# Nanobody design against a cyanobacterial TPR repeat-containing protein

The nanobody covered a surface of helices and connecting loops on a TPR repeat-containing protein from Cyanophyceae. There, a helix end with exposed backbone groups lay beside a hydrophobic, leucine-rich patch.

Target sequence: MKYQTISEMENLIAAFNNCTLPRCKWHHVAHLTVALWYLSQYKEQEAISRLRQGIQQYNAAMGIKTTKDGGYHETMTLFWIQIVHHYLLAAVARNSLLEFANGLIQTYGDKNLPLKYYSRDLLMSWEARSNWIEPDLKPLDI

Starting nanobody: QVQLVETGGGLVQPGGSLRLSCTASGFTFDINIATWYRQAPGKQRELVAVIMSDGGRTNYTDSVRGRFTISRDNTKNMVYLQMNSLKPEDTAVYYCNVNLLDSWGQGTQVTVSS

The predicted pose of the binder on its target:
């Protein structure tokens, strides 16, 4: 997926924020887009707080329950926030939020990246879903 | 609405130094990410430096690394670019940006004449 205009991104972000984004459009690329926007607009700790609340509010509006197999996931949420934050700092390419978003999608569009750092059993645990847990396979040194 | 004012540009000899300042106003949010860009005649605007709010984590494009230093003063909503060891290829209009917004100032001209 690649955004053609900033308005495309802004419309997606607004729809997430007001809980009208269709569930089928709340895919990995949409998660990255919303995380990038919050991290560009707020201090890191405030962005994390807003994203945590926003995802939980969106899930509630869509009837998505948190279970061992789905719903809100704290470790995954914070993992991807760290990736996006690192990307924002490390990216030497360009020039606008649109370009940052498209580069982020191209670089980190594989939603399975956490499995390089976490065993599947650990990620599926209630401990990882409820709290930040450090990677068990490989340290996240970014 | 966000207003960005860049100052501190000028004419300088190769090897010289300049300090650019950016004043950001007209908003109620905190600045998380601040950036400097530059645009030389006939070229696209390019990123020069980035700084995050969380203790001054920074990055630079390779052509300025080691010569330029981005900094910020959050109490004044100011962003700075210290430019040392200036080269003719650094000649450009320099723009700051905050939070990756699509709001731009007039920029400040830096000219390094050999």
């Amino acid at each position: 997926m690649k955004y053609q205009t900033i308005s495309e991104m802004e419309n997606l972000i607004a729809a997430f924020n007001n809980c009208t984004l269709p569930r089928c459009k709340w895919h990995h690329v949409a998660h990255l887009t919303v995380a990038l926007w919050y991290l560009s607009q707020y201090k890191e700790q405030e962005a994390i707080s807003r994203l945590r609340q926003g995802i939980q509010q969106y899930n509630a509006a869509m009837g998505i329950k948190t279970t061992k197999d789905g719903g809100y996931h704290e470790t995954m949420t914070l993992f991807w926030i760290q990736i996006v934050h690192h990307y924002l700092l490390a990216a030497v390419a360009r020039n606008s939020l649109l370009e940052f978003a498209n580069g982020l999608i191209q670089t980190y569009g594989d939603k399975n990246l956490p499995l390089k750092y976490y065993s599947r059993d650990l990620l599926m645990s209630w401990e990882a879903r409820s709290n930040w847990i450090e990677p068990d396979l490989k340290p996240l040194d970014i | 609405q966000v207003q960005l004012v860049e100052t501190g540009g000028g004419l300088v000899q190769p090897g010289g130094s300049l300090r650019l300042s950016c004043t950001a106003s007209g908003f109620t949010f905190d600045i998380n990410i601040a950036t400097w860009y530059r645009q030389a005649p006939g070229k696209q605007r390019e990123l020069v430096a980035v700084i995050m709010s969380d203790g001054g984590r920074t990055n630079y494009t390779d052509s300025v690394r080691g010569r330029f230093t981005i900094s910020r003063d959050n109490t004044k909503n100011m962003v700075y670019l210290q430019m040392n060891s200036l080269k003719p290829e650094d000649t450009a209009v320099y723009y700051c940006n905050v939070n990756l917004l699509d709001s731009w100032g007039q920029g400040t001209q830096v000219t390094v004449s050999s």

None of these nanobodies was made or assayed; all structures and binding effects were predicted. Residues are numbered sequentially along each chain, not by an antibody scheme.

At the start, binder Asn32 (CDR1) and Asn99 (CDR3) hydrogen-bonded to the backbone at the target's helix end, Leu39 to Lys43. CDR2 lay over target His85 and Leu89, and binder Leu100 rested against target Ser40, Leu97 and Phe100. Each variant was built from and compared with the current lead, initially this design.

## CDR contacts at the helix end and hydrophobic patch

Ile33→Leu/Asn99→Asp/Leu101→Phe was predicted to weaken binding. Binder Ile33 had packed against target Ser40, Asn99 had hydrogen-bonded to target Gln41, and Leu101 had only grazed that glutamine. The variant could not be placed reliably. Aspartate lacks asparagine's side-chain hydrogen-bond donor, a plausible cost, although that mutation was not isolated.

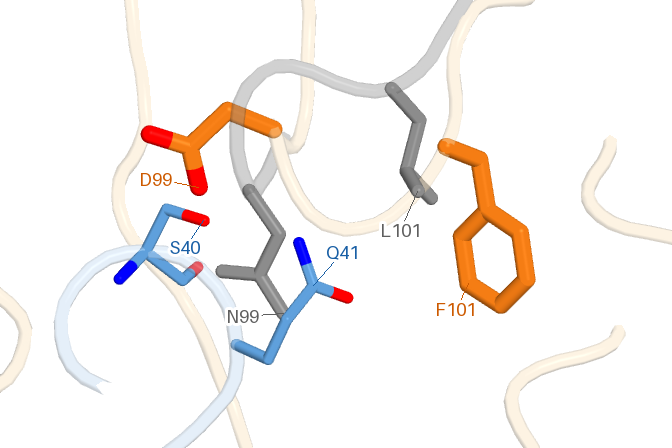
Asn99→Asp/Leu101→Phe overlaid on the earlier pose near target Ser40 and Gln41, with old side chains gray, new ones orange and target residues blue. In every panel, a dashed line is a polar contact in that particular model; the text follows the consensus of the predictions, so the two can differ.

Asp30→Glu/Ala34→Gly/Val50→Leu was expected to be a much stronger binder and became the current lead. Binder position 30 traded packing against target Lys43 for a faint contact with Gln41. Binder Leu50 only brushed target Leu88 and Phe100, where valine had rested on Leu89, and position 34 had no stable contact either way. The gains lay elsewhere: binder Asn32 added packing on target Gln41 and a bond to the Lys43 backbone, while binder Met52 reached target Leu88. The loops may have settled into a better fit.

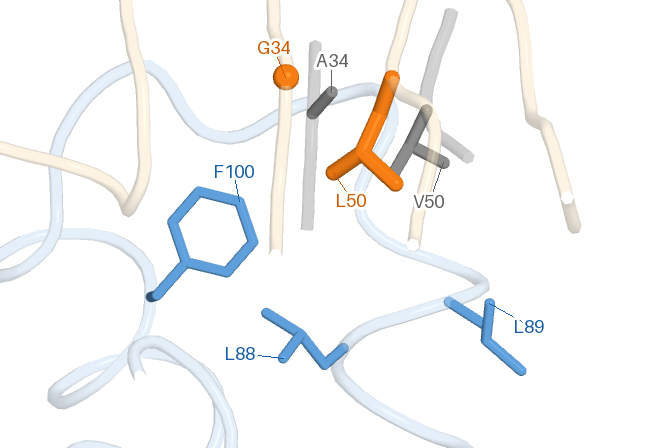
Val50→Leu/Ala34→Gly with target Leu88, Leu89 and Phe100.

Asp54→Lys/Leu100→Asp was computed to be strongly unfavorable, and no dependable pose emerged. In the lead, binder Asp54 hydrogen-bonded to target His85 and the Glu44 backbone, while binder Leu100 sat against target Leu97 and Phe100. Lysine cannot replace aspartate as an acceptor, and a carboxylate would be costly to bury among nonpolar side chains, so either mutation could have been responsible.

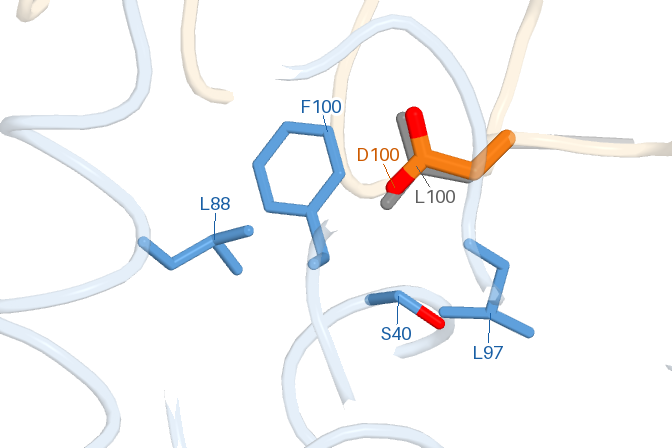
Leu100→Asp overlaid on the earlier pose, with target Ser40, Leu88, Leu97 and Phe100.

## The CDR2 turn

Gly55→Glu/Gly56→Asp was predicted to strengthen binding and was carried forward. Neither position touched the target consistently, before or after. Neighboring binder Asp54 gained packing against target His85 but also came near the like charge of target Glu44. Replacing flexible glycines may have steadied the turn, though the contacts did not establish this.

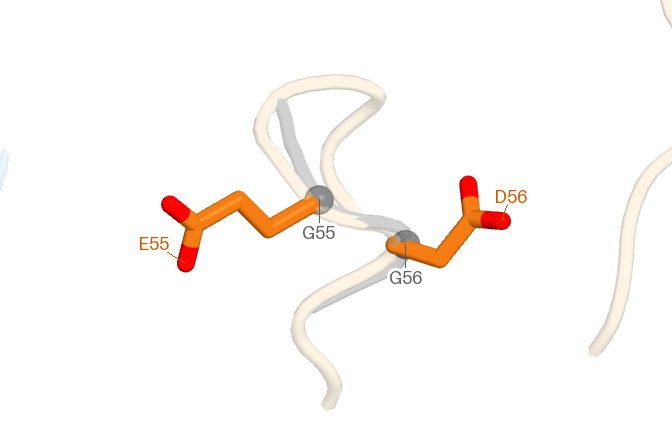
Gly55→Glu/Gly56→Asp, with no target residue near enough to draw.

## CDR1 and its neighboring loops

Asn32→Gln/Ile33→Met was less likely to bind, by the model. Binder Gln32 kept the bonds to the backbone of target Leu39, Tyr42 and Lys43 but lost the one to Ser40. Binder position 33 stayed on target Leu88 and exchanged Ser40 for Phe100. Elsewhere, binder Phe29 left target Gln41 and binder Met52 left target His85, suggesting that the longer side chains disturbed their neighbors.

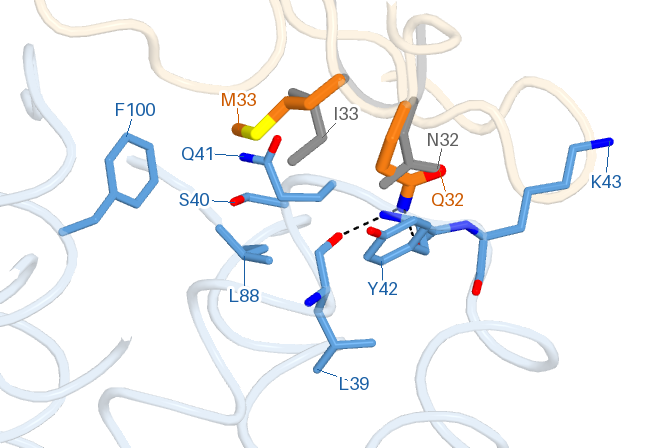
Asn32→Gln/Ile33→Met with target Leu39 to Lys43, Leu88 and Phe100.

Phe29→Tyr/Ile33→Phe/Asn99→Gly was predicted to weaken binding greatly. Binder Tyr29 added a hydrogen bond to target Gln41, Phe33 kept isoleucine's partners, and Glu30 formed a salt bridge with target Lys43. However, binder Gly99 retained only its main-chain bond, and Asn32 lost its bonds to the backbone of target Ser40 and Lys43. A looser hold on the helix end probably outweighed the new polar contacts.

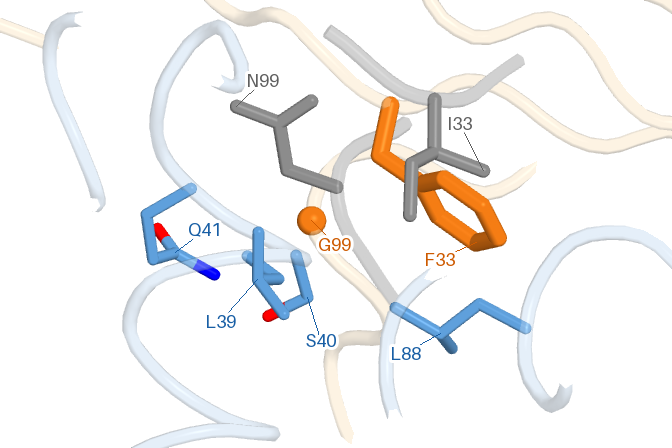
Ile33→Phe/Asn99→Gly with target Leu39, Ser40, Gln41 and Leu88.

Phe29→Val/Ile33→Val/Met52→Ile/Asn99→Val was expected to be a far weaker binder, and its placement was uncertain. The replaced residues had covered target Ser40 to Tyr42, His85, Leu88 and Leu89. Shorter side chains, branched close to the backbone, may have been unable to span those surfaces.

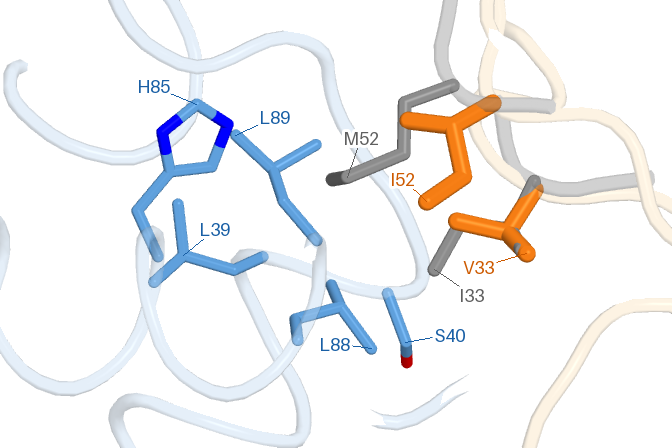
Met52→Ile/Ile33→Val with target Leu39, Ser40, His85, Leu88 and Leu89.

Asn32→Gln/Arg57→Lys left predicted binding essentially unchanged, and the current lead stood. Binder Gln32 again bonded to the helix end except at target Ser40, and binder Lys57 lay on target Leu89 as arginine had. Binder Phe29 and Asn99 lost packing against target Gln41, but the conservative replacements otherwise seemed to do similar work.

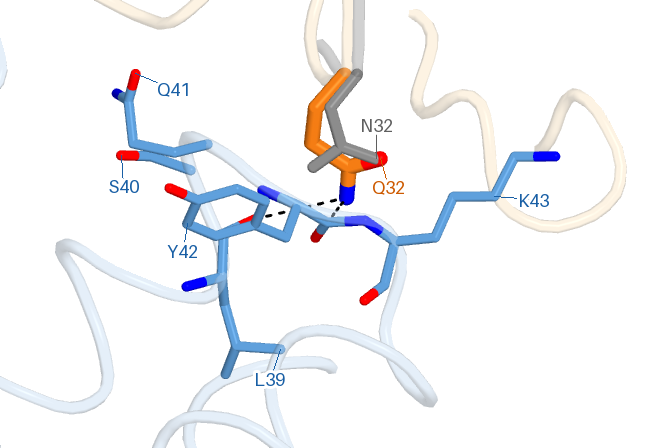
Asn32→Gln with target Leu39 to Lys43.

## CDR2 over the hydrophobic patch

Met52→Leu/Arg57→Leu/Asp102→Ile was computed to be highly unfavorable. Binder Leu52 kept target His85 and Leu89 but missed Leu88. Binder Leu57 stayed on target Leu89, and Ile102 packed against target Ile6, which aspartate had only grazed. Binder Phe29 also lost target Gln41, and Asn32 its bond to target Ser40. The added hydrophobicity apparently did not offset these losses.

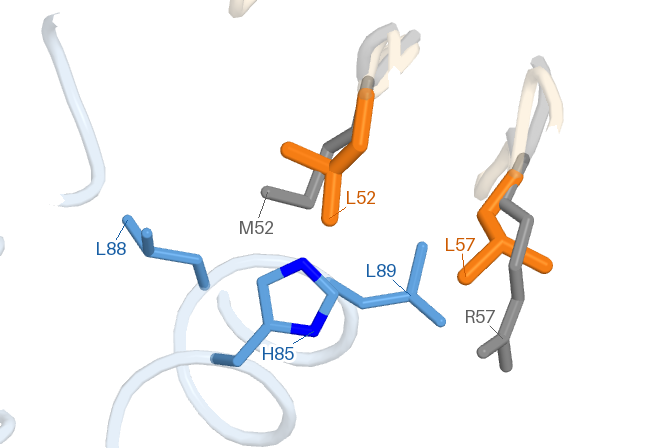
Met52→Leu/Arg57→Leu with target His85, Leu88 and Leu89.

With Leu50→Asn/Ser53→Leu/Arg57→Trp, the nanobody was much less likely to bind, by the model. In the lead, binder Leu50 and Arg57 both lay on target Leu89, and binder Ser53 on target Lys43. No trustworthy pose was available, but a polar amide on the patch or crowding by the larger side chains could explain the result.

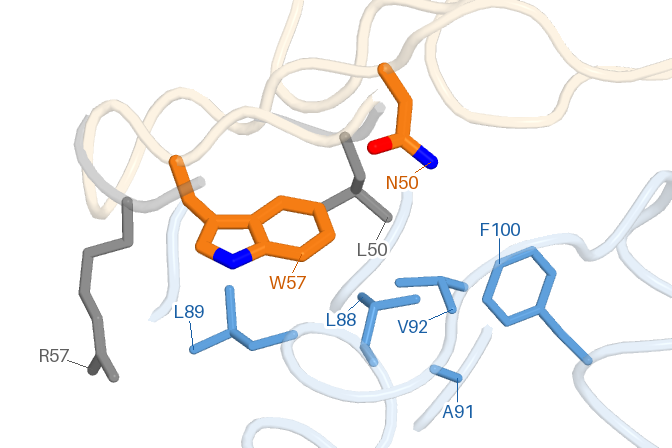
Arg57→Trp/Leu50→Asn with target Leu88, Leu89, Ala91, Val92 and Phe100.

## CDR1 between the helix end and the patch

Phe29→Gly/Asn32→Gln/Ile33→Met/Arg57→Lys was computed to be favorable and became the current lead. Binder Gly29 gave up phenylalanine's packing on target Gln41 and Tyr42, while binder Gln32, Met33 and Lys57 repeated their contacts from earlier variants. Binder Met52 lost target His85 and Leu89, and binder Asp102 approached the like charge of target Glu10. These contacts did not explain the gain. Removing the ring may have let CDR1 accommodate Gln32 and Met33, which had been unfavorable as a pair, but Gly29 was never tried alone.

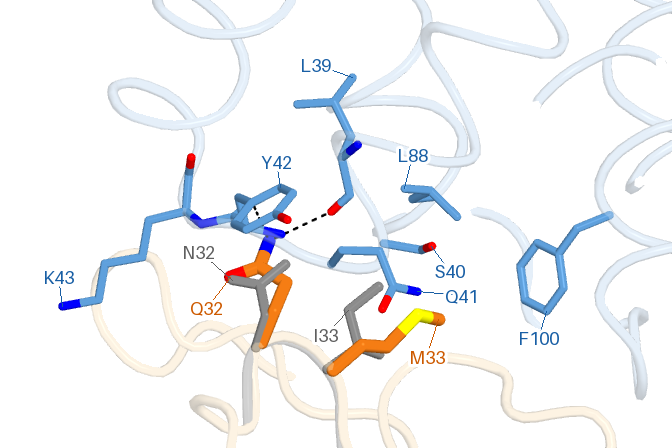
Asn32→Gln/Ile33→Met beside target Leu39 to Lys43, Leu88 and Phe100.

## The CDR2 and CDR3 flanks

Ser53→Thr/Asp54→Lys/Asn59→Phe/Leu100→Val was predicted to weaken binding sharply and gave no reliable pose. It removed the binder side chains that had hydrogen-bonded to target Glu44 and His85 (from Asp54) and to the target Leu89 backbone (from Asn59). It also altered the residues facing target Lys43 and Phe100, so several losses may have combined.

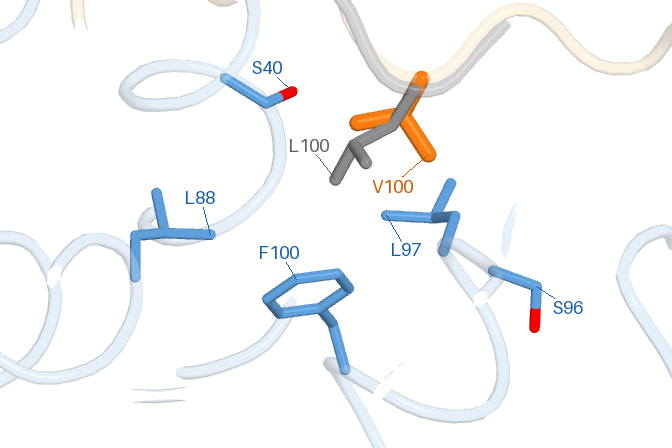
Leu100→Val overlaid on the earlier pose, with target Ser40, Leu88, Ser96, Leu97 and Phe100.

Leu50→Ile/Asp54→Asn/Leu100→Val was expected to be a much weaker binder. Although every mutation was conservative, the complex could not be modelled with confidence. Altered branching against target Leu89, loss of charge beside target His85, or shorter reach toward target Leu97 and Phe100 could each have mattered.

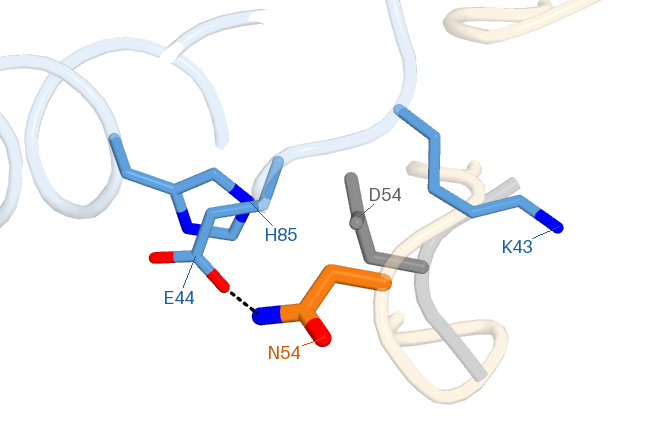
Asp54→Asn with target Lys43, Glu44 and His85.

Asn99→Gln/Asp102→Met was far less likely to bind, by the model. Binder Gln99 kept its hold on target Gln41 and added bonds to the Ser40 and Gln41 backbone. Binder Met102 replaced a like-charge approach with packing on target Ile6, Glu10 and Leu97, and binder Met52 regained target Leu89. These apparent gains left the outcome unexplained.

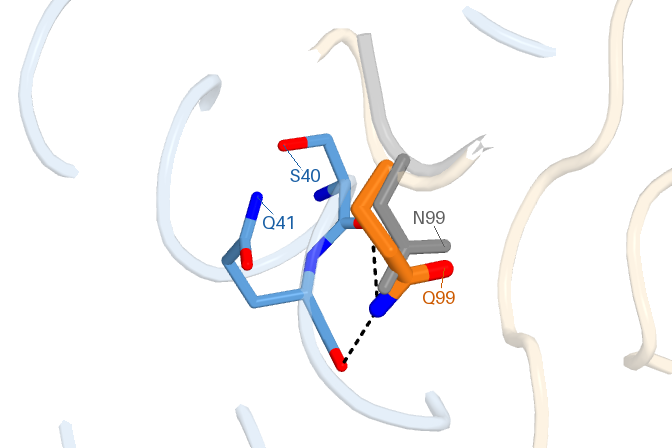
Asn99→Gln with target Ser40 and Gln41.

Leu50→Phe/Ser53→Arg/Asn99→Ser/Asp102→Thr was computed to be very unfavorable, with no well-defined pose. Phenylalanine and arginine may have crowded target Leu89 and Lys43, while serine may have fallen short of target Gln41. Any relief from removing the acid near target Glu10 did not compensate.

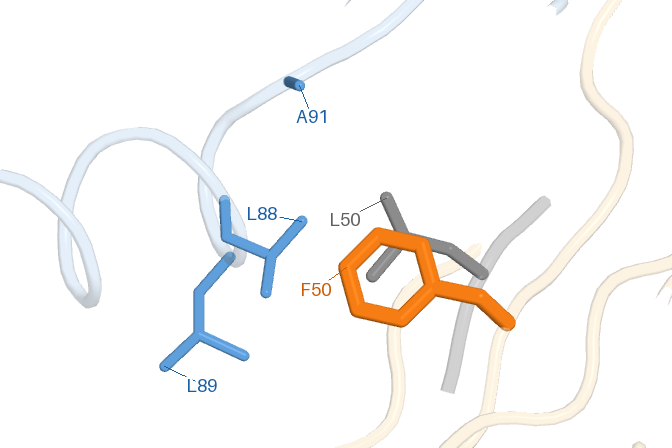
Leu50→Phe with target Leu88, Leu89 and Ala91.

## The whole interface

The best design carried Phe29→Gly/Asp30→Glu/Asn32→Gln/Ile33→Met/Ala34→Gly/Val50→Leu/Gly55→Glu/Gly56→Asp/Arg57→Lys. It was expected to be a far stronger binder than the start, and its interface was modelled with confidence.

Final nanobody: QVQLVETGGGLVQPGGSLRLSCTASGFTGEIQMGTWYRQAPGKQRELVALIMSDEDKTNYTDSVRGRFTISRDNTKNMVYLQMNSLKPEDTAVYYCNVNLLDSWGQGTQVTVSS

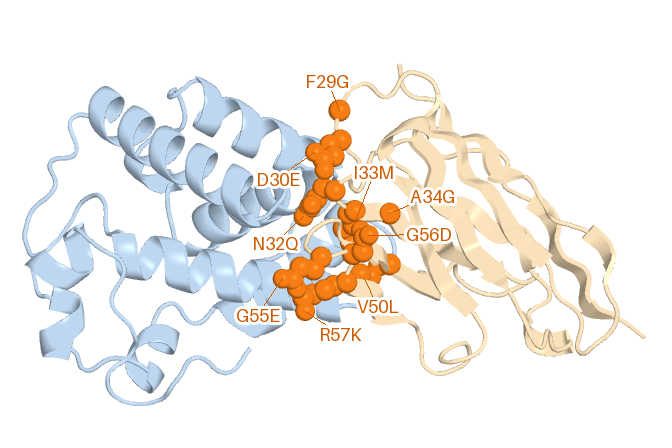
The final complex, with the target pale blue, the binder pale orange and side chains that differ from the start as orange spheres.

At the target's helix end, the predictions favored amides that bond to or pack against this stretch: Gln or Asn at binder position 32, and Asn at 99. On the hydrophobic patch, they favored binder Met33 and Met52 against target Leu88, binder Leu50 and Lys or Arg at 57 against target Leu89, and binder Leu100 against target Leu97 and Phe100. Around the rim, they retained binder Asp54 at target Glu44 and His85, binder Asn59 at the target Leu89 backbone, and an acidic CDR2 turn.

Every variant that replaced binder Met52, Ser53, Asp54, Asn99, Leu100 or Asp102 was predicted to bind more weakly, though always with other mutations present. With that caveat, the predictions argued against charged or polar replacements for the leucines on the patch, added bulk in CDR2, and treating extra contacts alone as evidence of improvement.